The target was a TauD/TfdA-like domain-containing protein from Erwinia.

Target sequence: MKNALISTGYVYINDIRTEDEFLSVVQDVGKIVPQYDNQLVWSIKAEKRFENTYHSKNNKELMPHTECYEYNSLPPRYLALWCKEPGNEGEGFTWLSNLMPFFDMIPAGKKKELENIPLRYFSTAGLQEENIGKEAWHPFLSYAPDGTPLVRFSYTCMDYSALADFSDLRDELMTFINANAIKIAWKKNALLIWDNFRLVHSRSGYSNYNRELRRVWLVED

Starting minibinder sequence: SSEKLKRIVRSIKFFIPNLESFQRILAIVQRSKDEGKEVLDDEAIEELAKIAKENGLKYDQEVIPLINLVQALLKKARDGSDTVLEEALEEYES

Folding the sequences together gives this model.
Amino acid sequence: MKNALISTGYVYINDIRTEDEFLSVVQDVGKIVPQYDNQLVWSIKAEKRFENTYHSKNNKELMPHTECYEYNSLPPRYLALWCKEPGNEGEGFTWLSNLMPFFDMIPAGKKKELENIPLRYFSTAGLQEENIGKEAWHPFLSYAPDGTPLVRFSYTCMDYSALADFSDLRDELMTFINANAIKIAWKKNALLIWDNFRLVHSRSGYSNYNRELRRVWLVED
Amino acid sequence: SSEKLKRIVRSIKFFIPNLESFQRILAIVQRSKDEGKEVLDDEAIEELAKIAKENGLKYDQEVIPLINLVQALLKKARDGSDTVLEEALEEYES
């Protein structure tokens, strides 16, 4: 499991039949930390009344992003999703794409710009008062205190305007993300863990309101 | 607080850089407040989506963040002083 996370940045595991098993497996990877409202496990399940507002509570497509890009602190190292109810076949996919190879494909000067120029990341209004207007400033490519590289990305909530020739960068990133995307078709009792420092994630839309994934955030011990 | 208002306005300006469009958003918020609405109604959401499309936001995934931010602005306007929307315009222009 740890070797797959190091090499590919993700692992998909079948037959995790209870939440207790889910929590037990992910605790071998890292330390579970609180999310919103101090909850360790967050339910991702659509409600009709949130159709036009809260992404974790609606059934619409989510554009590619990393988790907690708007935090001043380090984002969680790993995310885990456990499928309690998969919904309908052919929809509600999770997509993963490793952004690190992008930096090997661009000029060194552009990479240096992305490492040094802070960009504004922000949240939209959410259910939690403390998240309203949340913002942070980070280079697109940055480094944890131990030297580990990480990216912060949001297709919609990341201001590129401080970068030279920024009008093309978002389209270039999306072309790269889509060309390298790994498709996850959910099955009941499946568990996905991925490296949030390297992989962006997205979700296709779905119609079945019984679909439910459960999420934890993990930091390294 | 005043700092939260500035962050909300800065985020709206990111999506809506056109001043006339922002003034139309303020009019929607003022109308919603005058009608005693706690949340934006379907008519207001449709008007916001139209303004967003005029400003190049073509997909629902791009419009939802704007709706959330304008909802937050309505909450600030309802909870705060009568000058909140004037302060929002000043921040937008600053």
């Amino acid at each position: 499991m740890k070797n797959a996370l190091i090499s590919t940045g993700y692992v998909y595991i079948n037959d995790i039949r209870t939440e207790d098993e889910f929590l037990s497996v992910v605790q071998d990877v890292g330390k579970i930390v609180p999310q919103y409202d101090n909850q360790l496990v967050w339910s991702i399940k659509a409600e009709k009344r949130f159709e036009n507002t809260y992404h974790s509570k609606n059934n619409k497509e989510l554009m590619p992003h990393t988790e907690c890009y708007e935090y001043n602190s380090l984002p969680p190292r790993y995310l885990a999703l456990w499928c309690k109810e998969p919904g309908n076949e052919g929809e509600g996919f999770t997509w993963l794409s490793n952004l690190m190879p992008f930096f090997d494909m661009i000029p060194a000067g552009k990479k240096k710009e992305l490492e040094n120029i802070p960009l504004r990341y922000f949240s939209t209004a959410g259910l939690q008062e403390e998240n309203i207007g949340k913002e942070a400033w980070h280079p697109f490519l940055s480094y944890a205190p131990d030297g580990t590289p990480l990216v912060r990305f949001s297709y919609t909530c990341m201001d590129y305007s401080a970068l030279a020739d920024f009008s093309d960068l978002r389209d270039e990133l999306m072309t790269f993300i889509n060309a390298n995307a790994i498709k996850i078709a959910w099955k009941k009792n499946a568990l996905l863990i991925w490296d949030n420092f390297r992989l962006v994630h997205s979700r296709s839309g779905y119609s079945n309101y019984n679909r439910e994934l459960r999420r934890v955030w993990l930091v390294e011990d | 607080s005043s700092e939260k208002l500035k962050r909300i306005v800065r985020s709206i300006k990111f999506f809506i850089p056109n001043l006339e469009s922002f003034q139309r958003i303020l009019a929607i918020v003022q109308r919603s407040k005058d009608e005693g609405k706690e949340v934006l109604d379907d008519e207001a959401i449709e008007e916001l989506a139209k303004i967003a499309k005029e400003n190049g936001l073509k997909y629902d995934q791009e419009v939802i963040p704007l709706i959330n931010l304008v909802q937050a602005l309505l909450k600030k306007a309802r909870d705060g002083s009568d000058t909140v929307l004037e302060e929002a315009l000043e921040e937008y222009e600053s």

All structures and binding effects described here were computed and would need to be confirmed by experiment.

For P65E, in helix 4 of the binder, the model expected binding to rise. Pro65 had only rested against target Thr124. Glu65 kept that contact, reached target Cys157 and formed hydrogen bonds with target His55, Thr124 and Thr156. A carboxylate probably suited this cluster of hydrogen-bond donors, and removing a proline may also have favored the helix. The variant became the current lead.

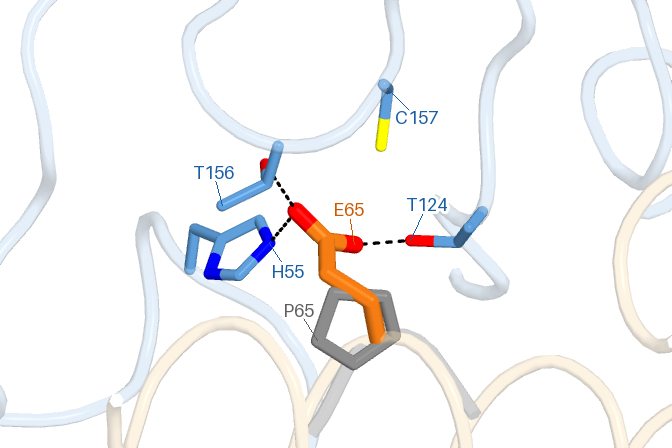
P65E is shown with the old side chain in gray, the new one in orange, and target His55, Thr124, Thr156 and Cys157 in blue. Throughout, dashed lines are the polar contacts of just the one model drawn; some don't hold up in repeat predictions, and the text doesn't count them.

When K75H was introduced into the current lead, predicted binding was left essentially unchanged. Lys75, further along helix 4, had lain against target Glu129, whereas His75 made no stable contact. That interaction apparently contributed little, and the substitution was not retained.

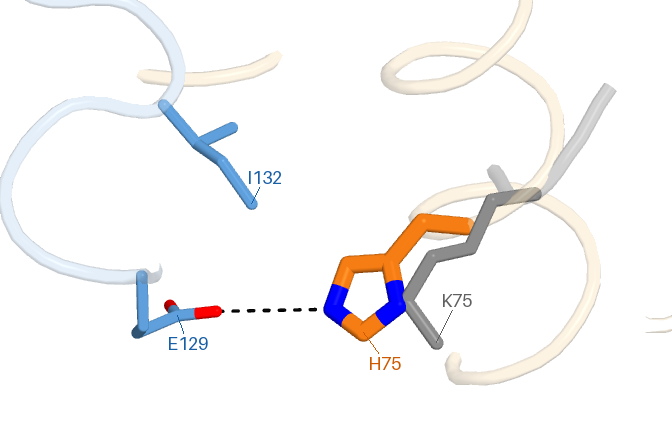
K75H is shown with target Glu129 and Ile132.

The variant combining S11K, E62Y, I67T and K75D was predicted to bind far less strongly and was discarded. It could not be placed reliably on the target, so only the former contacts offered clues. In helix 1, Ser11 had hydrogen-bonded to target Arg120 beside Phe122, where a long, positive lysine might be crowded and repelled. In helix 4, tyrosine could not reproduce the salt bridge from Glu62 to target Arg170, and Asp75 would bring like charge toward target Glu129. Ile67 had only grazed the target.

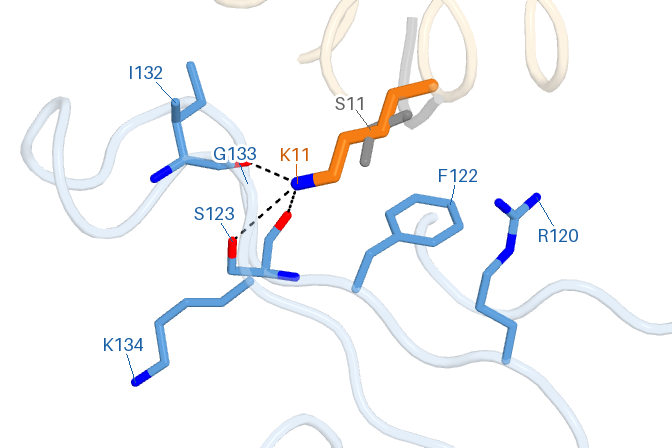
S11K is shown with target Arg120, Phe122, Ser123 and Ile132.

The model suggested that K4Q, S11A, Q61L and I64S together left affinity far lower than before. In helix 1, Gln4 bonded to the target backbone but lacked the salt bridge from Lys4 to target Glu129, and Ala11 lost the hydrogen bond to target Arg120. In helix 4, Leu61 stayed near target Met63 and Thr156 without the hydrogen bonds that Gln61 had made to them. Ser64 merely brushed target Tyr54, whereas Ile64 had sat against Asn52, Thr53 and Lys60. Losses of polar bonding and packing probably added up, and the current lead was kept.

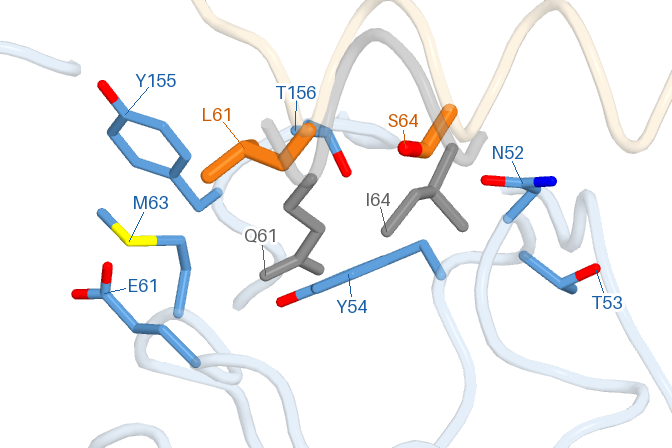
Q61L and I64S are shown with target Asn52, Thr53, Tyr54, Met63 and Thr156.

The set F14Y, E62L, E65S and A72Y was scored as a drop in predicted affinity. Tyr14, in helix 1, remained against target Phe122 and added a hydrogen bond to the Met158 backbone. Tyr72, in helix 4, extended beyond target Ile132 to Gly126, Leu127 and Asn131. However, Leu62 lost the salt bridge to target Arg170, and the short Ser65 bonded only to target Thr124. These losses may have outweighed the added tyrosine contacts, and the set was dropped.

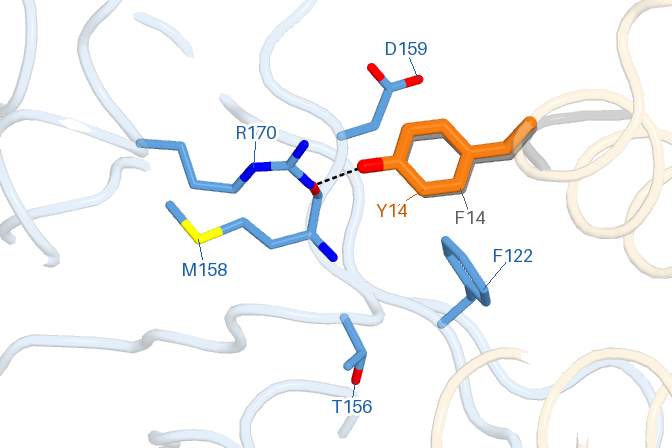
F14Y is shown with target Phe122, Met158 and Asp159.

For R10G, S11A, F15L and A72G together, the model expected binding to fall sharply and gave no dependable bound structure. In helix 1, Arg10 had paired with target Glu135, Ser11 had bonded to target Arg120, and Phe15 had lain against target Phe122 and Thr156. Ala72 had touched target Ile132. Every replacement trimmed a contacting side chain, and the glycines may also have loosened their helices. None was carried forward.

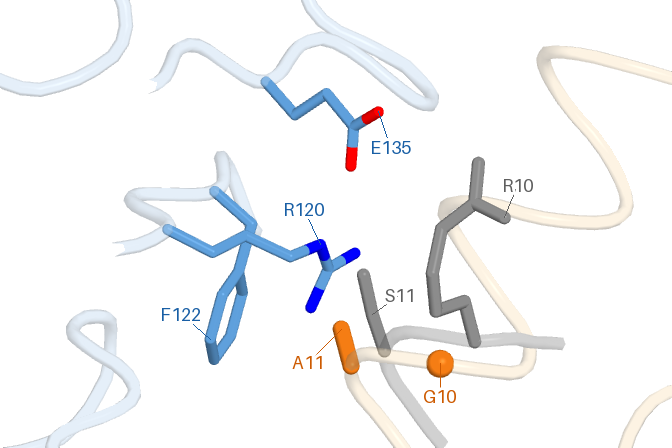
S11A and R10G are shown with target Arg120, Phe122 and Glu135.

When R7H, S11T, I64S and E65Y were introduced, modelled binding was greatly weakened. Helix 1 remained well engaged: His7 kept the bond from Arg7 to the target Gly133 backbone and added others to Arg120 and Ser123, while Thr11 preserved the contacts of Ser11. In helix 4, Ser64 traded the isoleucine contacts for packing and a backbone hydrogen bond at target Tyr54, and Tyr65 made none of the glutamate's hydrogen bonds. Helix 4 was thus the likelier source of the loss, although its effect was not isolated. The current lead stood.

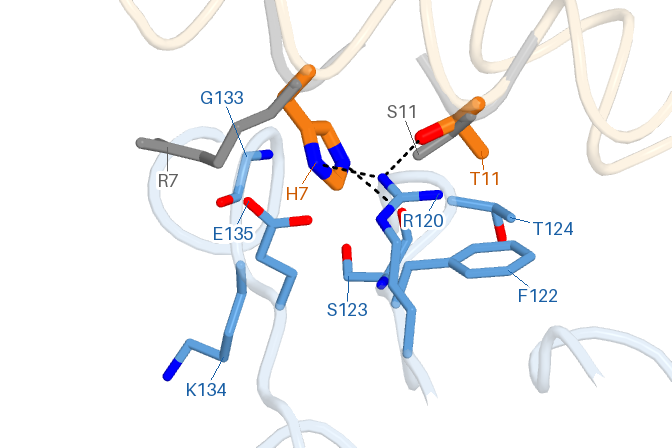
R7H and S11T are shown with target Arg120, Phe122, Ser123 and Gly133.

The variant carrying R7E, R10L, F15L and Y59W probably bound much less strongly and was set aside. Its position on the target was uncertain. Both arginines had been next to target Glu135, so removing them and adding a glutamate plausibly made helix 1 too acidic there. Leu15 offered less surface to target Phe122. In the loop before helix 4, a bulkier tryptophan may have disturbed the fit of Tyr59 against target Met63 and Tyr155.

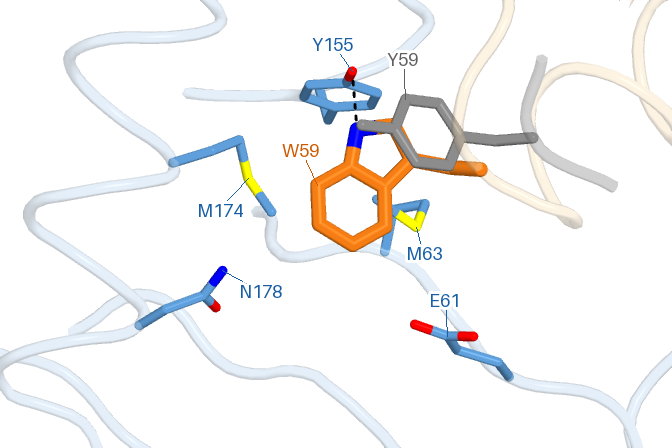
Y59W is shown with target Glu61, Met63 and Tyr155.

The model suggested that E65L alone left affinity far lower than before. Leu65 touched target Tyr54, Thr124, Thr156 and Cys157, but its side chain could not hydrogen-bond. Binder Gln61 also lost its bond to target Thr156, and binder Lys4 its salt bridge to target Glu129. This single substitution, which was not kept, indicated that nonpolar packing could not stand in for the carboxylate.

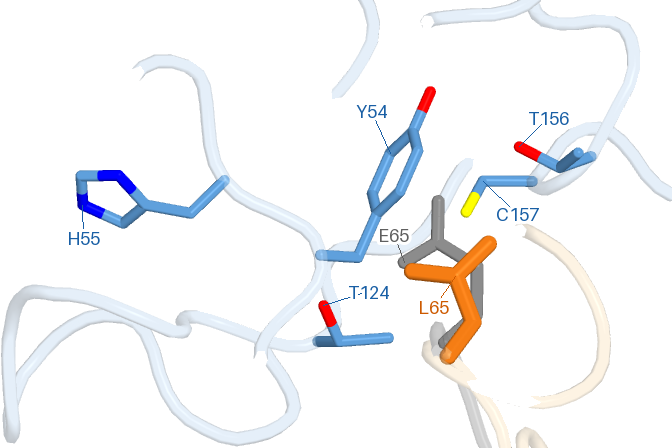
E65L is shown with target Tyr54, His55, Thr124, Thr156 and Cys157.

Combining E62K, I64L, E65F and K75E, all in helix 4, registered as a steep decline in predicted affinity, with no trustworthy model of the complex. Lys62 would face the like charge of target Arg170, as would Glu75 with target Glu129. Phe65 removed the carboxylate, while Leu64 was a conservative replacement. The charge reversals and lost hydrogen bonds were plausible causes but could not be separated, and the variant was abandoned.

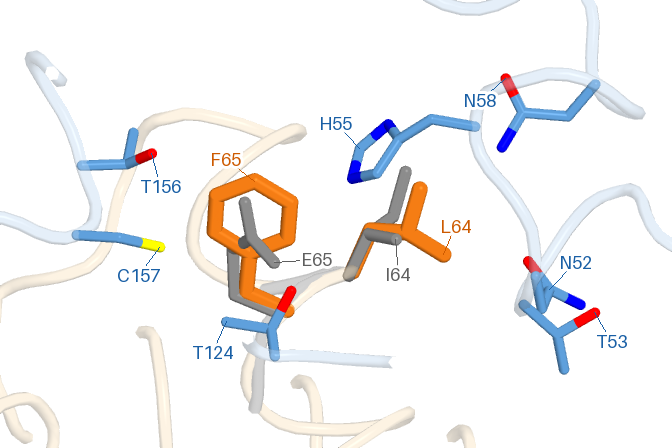
I64L and E65F are shown with target Asn52, Thr53, His55, Thr124 and Thr156.

For R7Y, R10Y, E65L and A72I together, the model expected binding to fall. Tyr7 spread across target Phe122 and the stretch from Ile132 to Glu135, and Ile72 added contact with target Ala125. Tyr10 lost the salt bridge to target Glu135, and Leu65 again lacked hydrogen bonds. The decline was milder than with E65L alone, so the other substitutions may collectively have compensated in part. The current lead was unchanged.

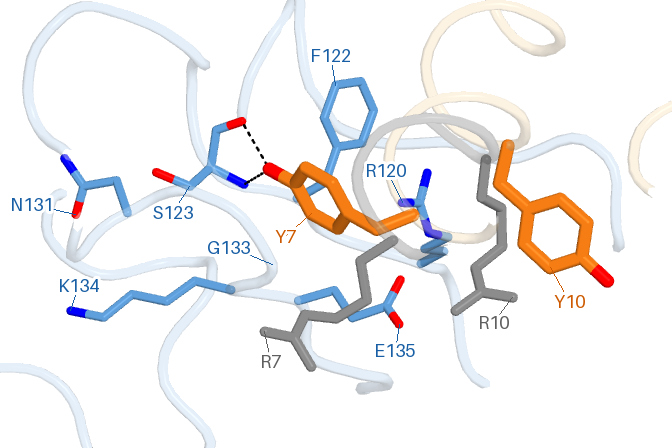
R7Y and R10Y are shown with target Arg120, Phe122, Gly133 and Glu135.

When A27E was introduced into helix 2, predicted binding stayed about the same. Neither alanine nor glutamate made lasting contact with the target, which probably explained why the added charge was tolerated. It was not adopted.

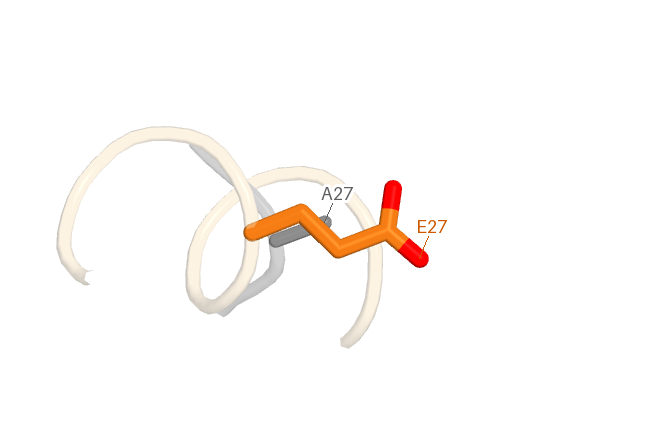
A27E is shown with no target residue close enough to be drawn.

The variant with R7Y, R10E, Y59L and Q61S was expected to bind far less strongly, and no reliable binding arrangement emerged. Glu10 would turn the attraction to target Glu135 into repulsion, with Arg7 also gone. Leu59 could not keep the hydrogen bond to target Tyr155, and Ser61 was probably too short to bridge target Met63 and Thr156 as glutamine had. These substitutions were not pursued.

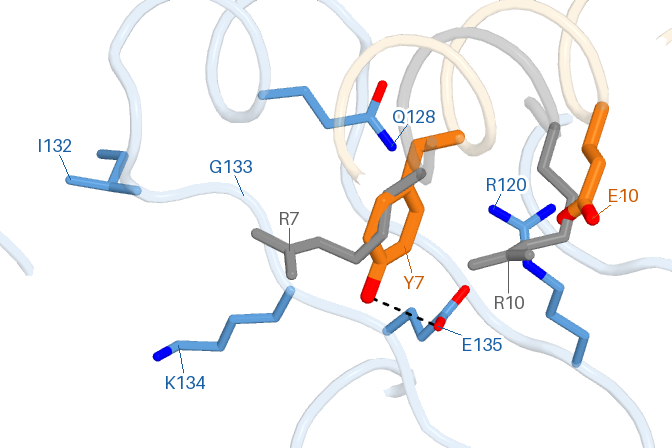
R7Y and R10E are shown with target Arg120, Ile132, Gly133 and Glu135.

The model suggested that E65F alone left affinity lower than before. The ring lay against target Thr124, Thr156 and Cys157, but the glutamate's hydrogen bonds disappeared, as did the bond from binder Gln61 to target Thr156. This again pointed to a preference for a polar partner, although the contacts did not explain why phenylalanine cost less than leucine. Glu65 was retained.

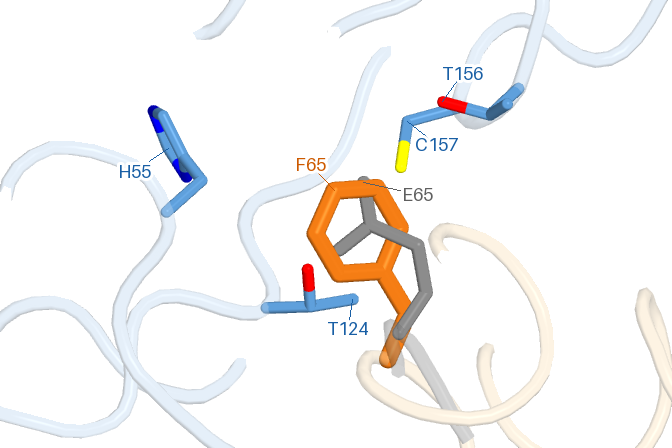
E65F is shown with target His55, Thr124, Thr156 and Cys157.

The combination of Y59H, I64L, V84T and L89E came out level with the current lead in predicted affinity. His59 reproduced the tyrosine's contact with target Met63 and its hydrogen bond to target Tyr155. Leu64 stayed against target Asn52 and Thr53, touching His55 in place of Lys60. Positions 84 and 89, in helix 5, had no persistent target contact. The interface chemistry was largely conserved, and the variant was not taken forward.

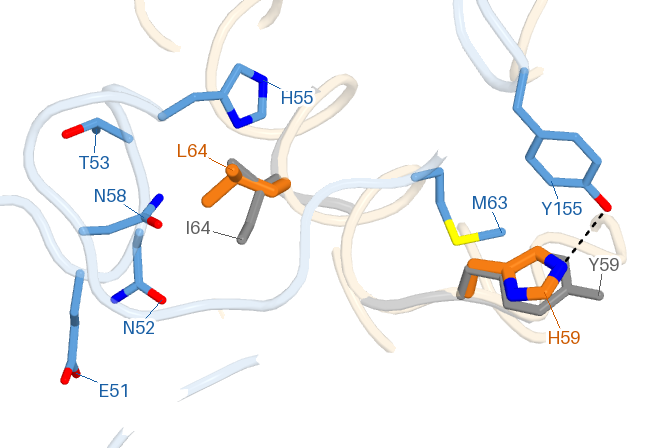
I64L and Y59H are shown with target Asn52, Thr53, His55, Met63 and Tyr155.

For L69F, in helix 4, the model expected binding to fall. Leu69 had rested on target Thr124, whereas Phe69 contacted Phe122 instead. Binder Glu65 lost its hydrogen bond to target Thr124, and binder Asn68 no longer packed against that residue. The larger ring seemingly disturbed its neighbors' fit, and leucine was kept.

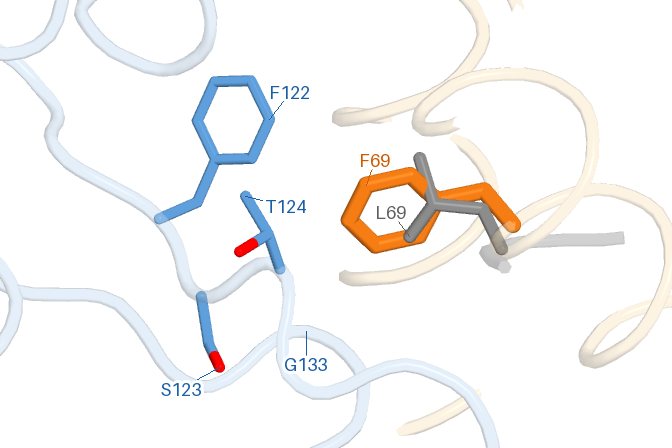
L69F is shown with target Phe122, Ser123, Thr124 and Gly133.

When D41T, Y59H, D60E and I67L were introduced, predicted binding was improved. Asp60, in helix 4, had made no stable contact, but the longer Glu60 formed a salt bridge with target Lys60. His59 stayed against target Met63 and Tyr155, this time without a hydrogen bond. Leu67 only skimmed target Asn52, and loop residue Thr41 did not engage the target. Binder Asn68 gained a bond to the target Thr124 backbone, while Glu65 lost its bond to Thr124 and Lys4 its salt bridge to target Glu129. The new ion pair was a plausible source of the gain, but no variant isolated it. All four substitutions were carried forward.

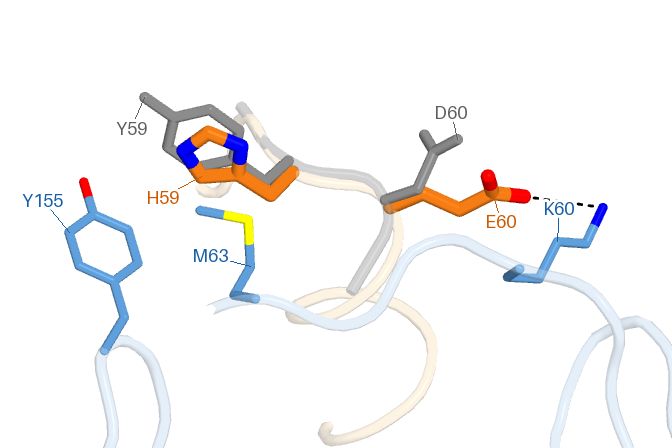
Y59H and D60E are shown with target Lys60, Met63 and Tyr155.

This last variant was the best overall, differing from the start by D41T, Y59H, D60E, P65E and I67L. It had a confidently modelled interface and was predicted to bind far more strongly than the starting design.

Final sequence: SSEKLKRIVRSIKFFIPNLESFQRILAIVQRSKDEGKEVLTDEAIEELAKIAKENGLKHEQEVIELLNLVQALLKKARDGSDTVLEEALEEYES

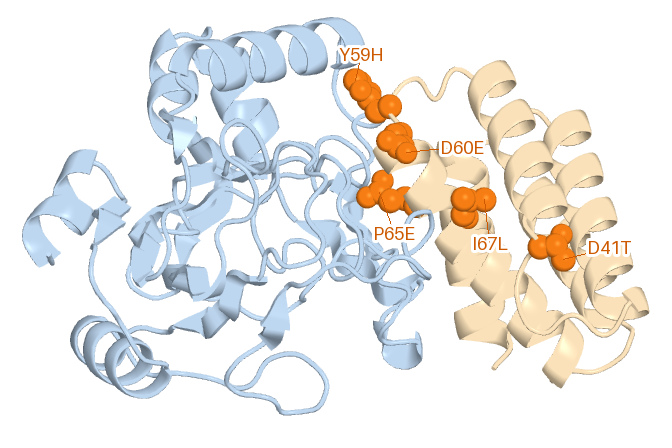
The final complex is shown with the target in pale blue, the binder in pale orange and the side chains that differ from the start as orange spheres.

The predictions favored an interface carried by binder helices 1 and 4. The clearest preference was for glutamate at position 65, hydrogen-bonded to target His55 and Thr156, and for leucine over phenylalanine at position 69 beside target Thr124. Evidence from combined substitutions also favored glutamates at 60 and 62 opposite target Lys60 and Arg170, glutamine at 61 bridging target Met63 and Thr156, isoleucine or leucine at 64, and tyrosine or histidine at 59. In helix 1, it supported arginines at 7 and 10 near target Glu135, a small hydroxyl side chain at 11 for target Arg120, and aromatic rings at 14 and 15 against target Phe122. Positions 27 and 75 tolerated the single substitutions tested. The model disfavored nonpolar residues at 65, extra bulk at 69, and combinations that reversed paired charges or stripped away contacting side chains.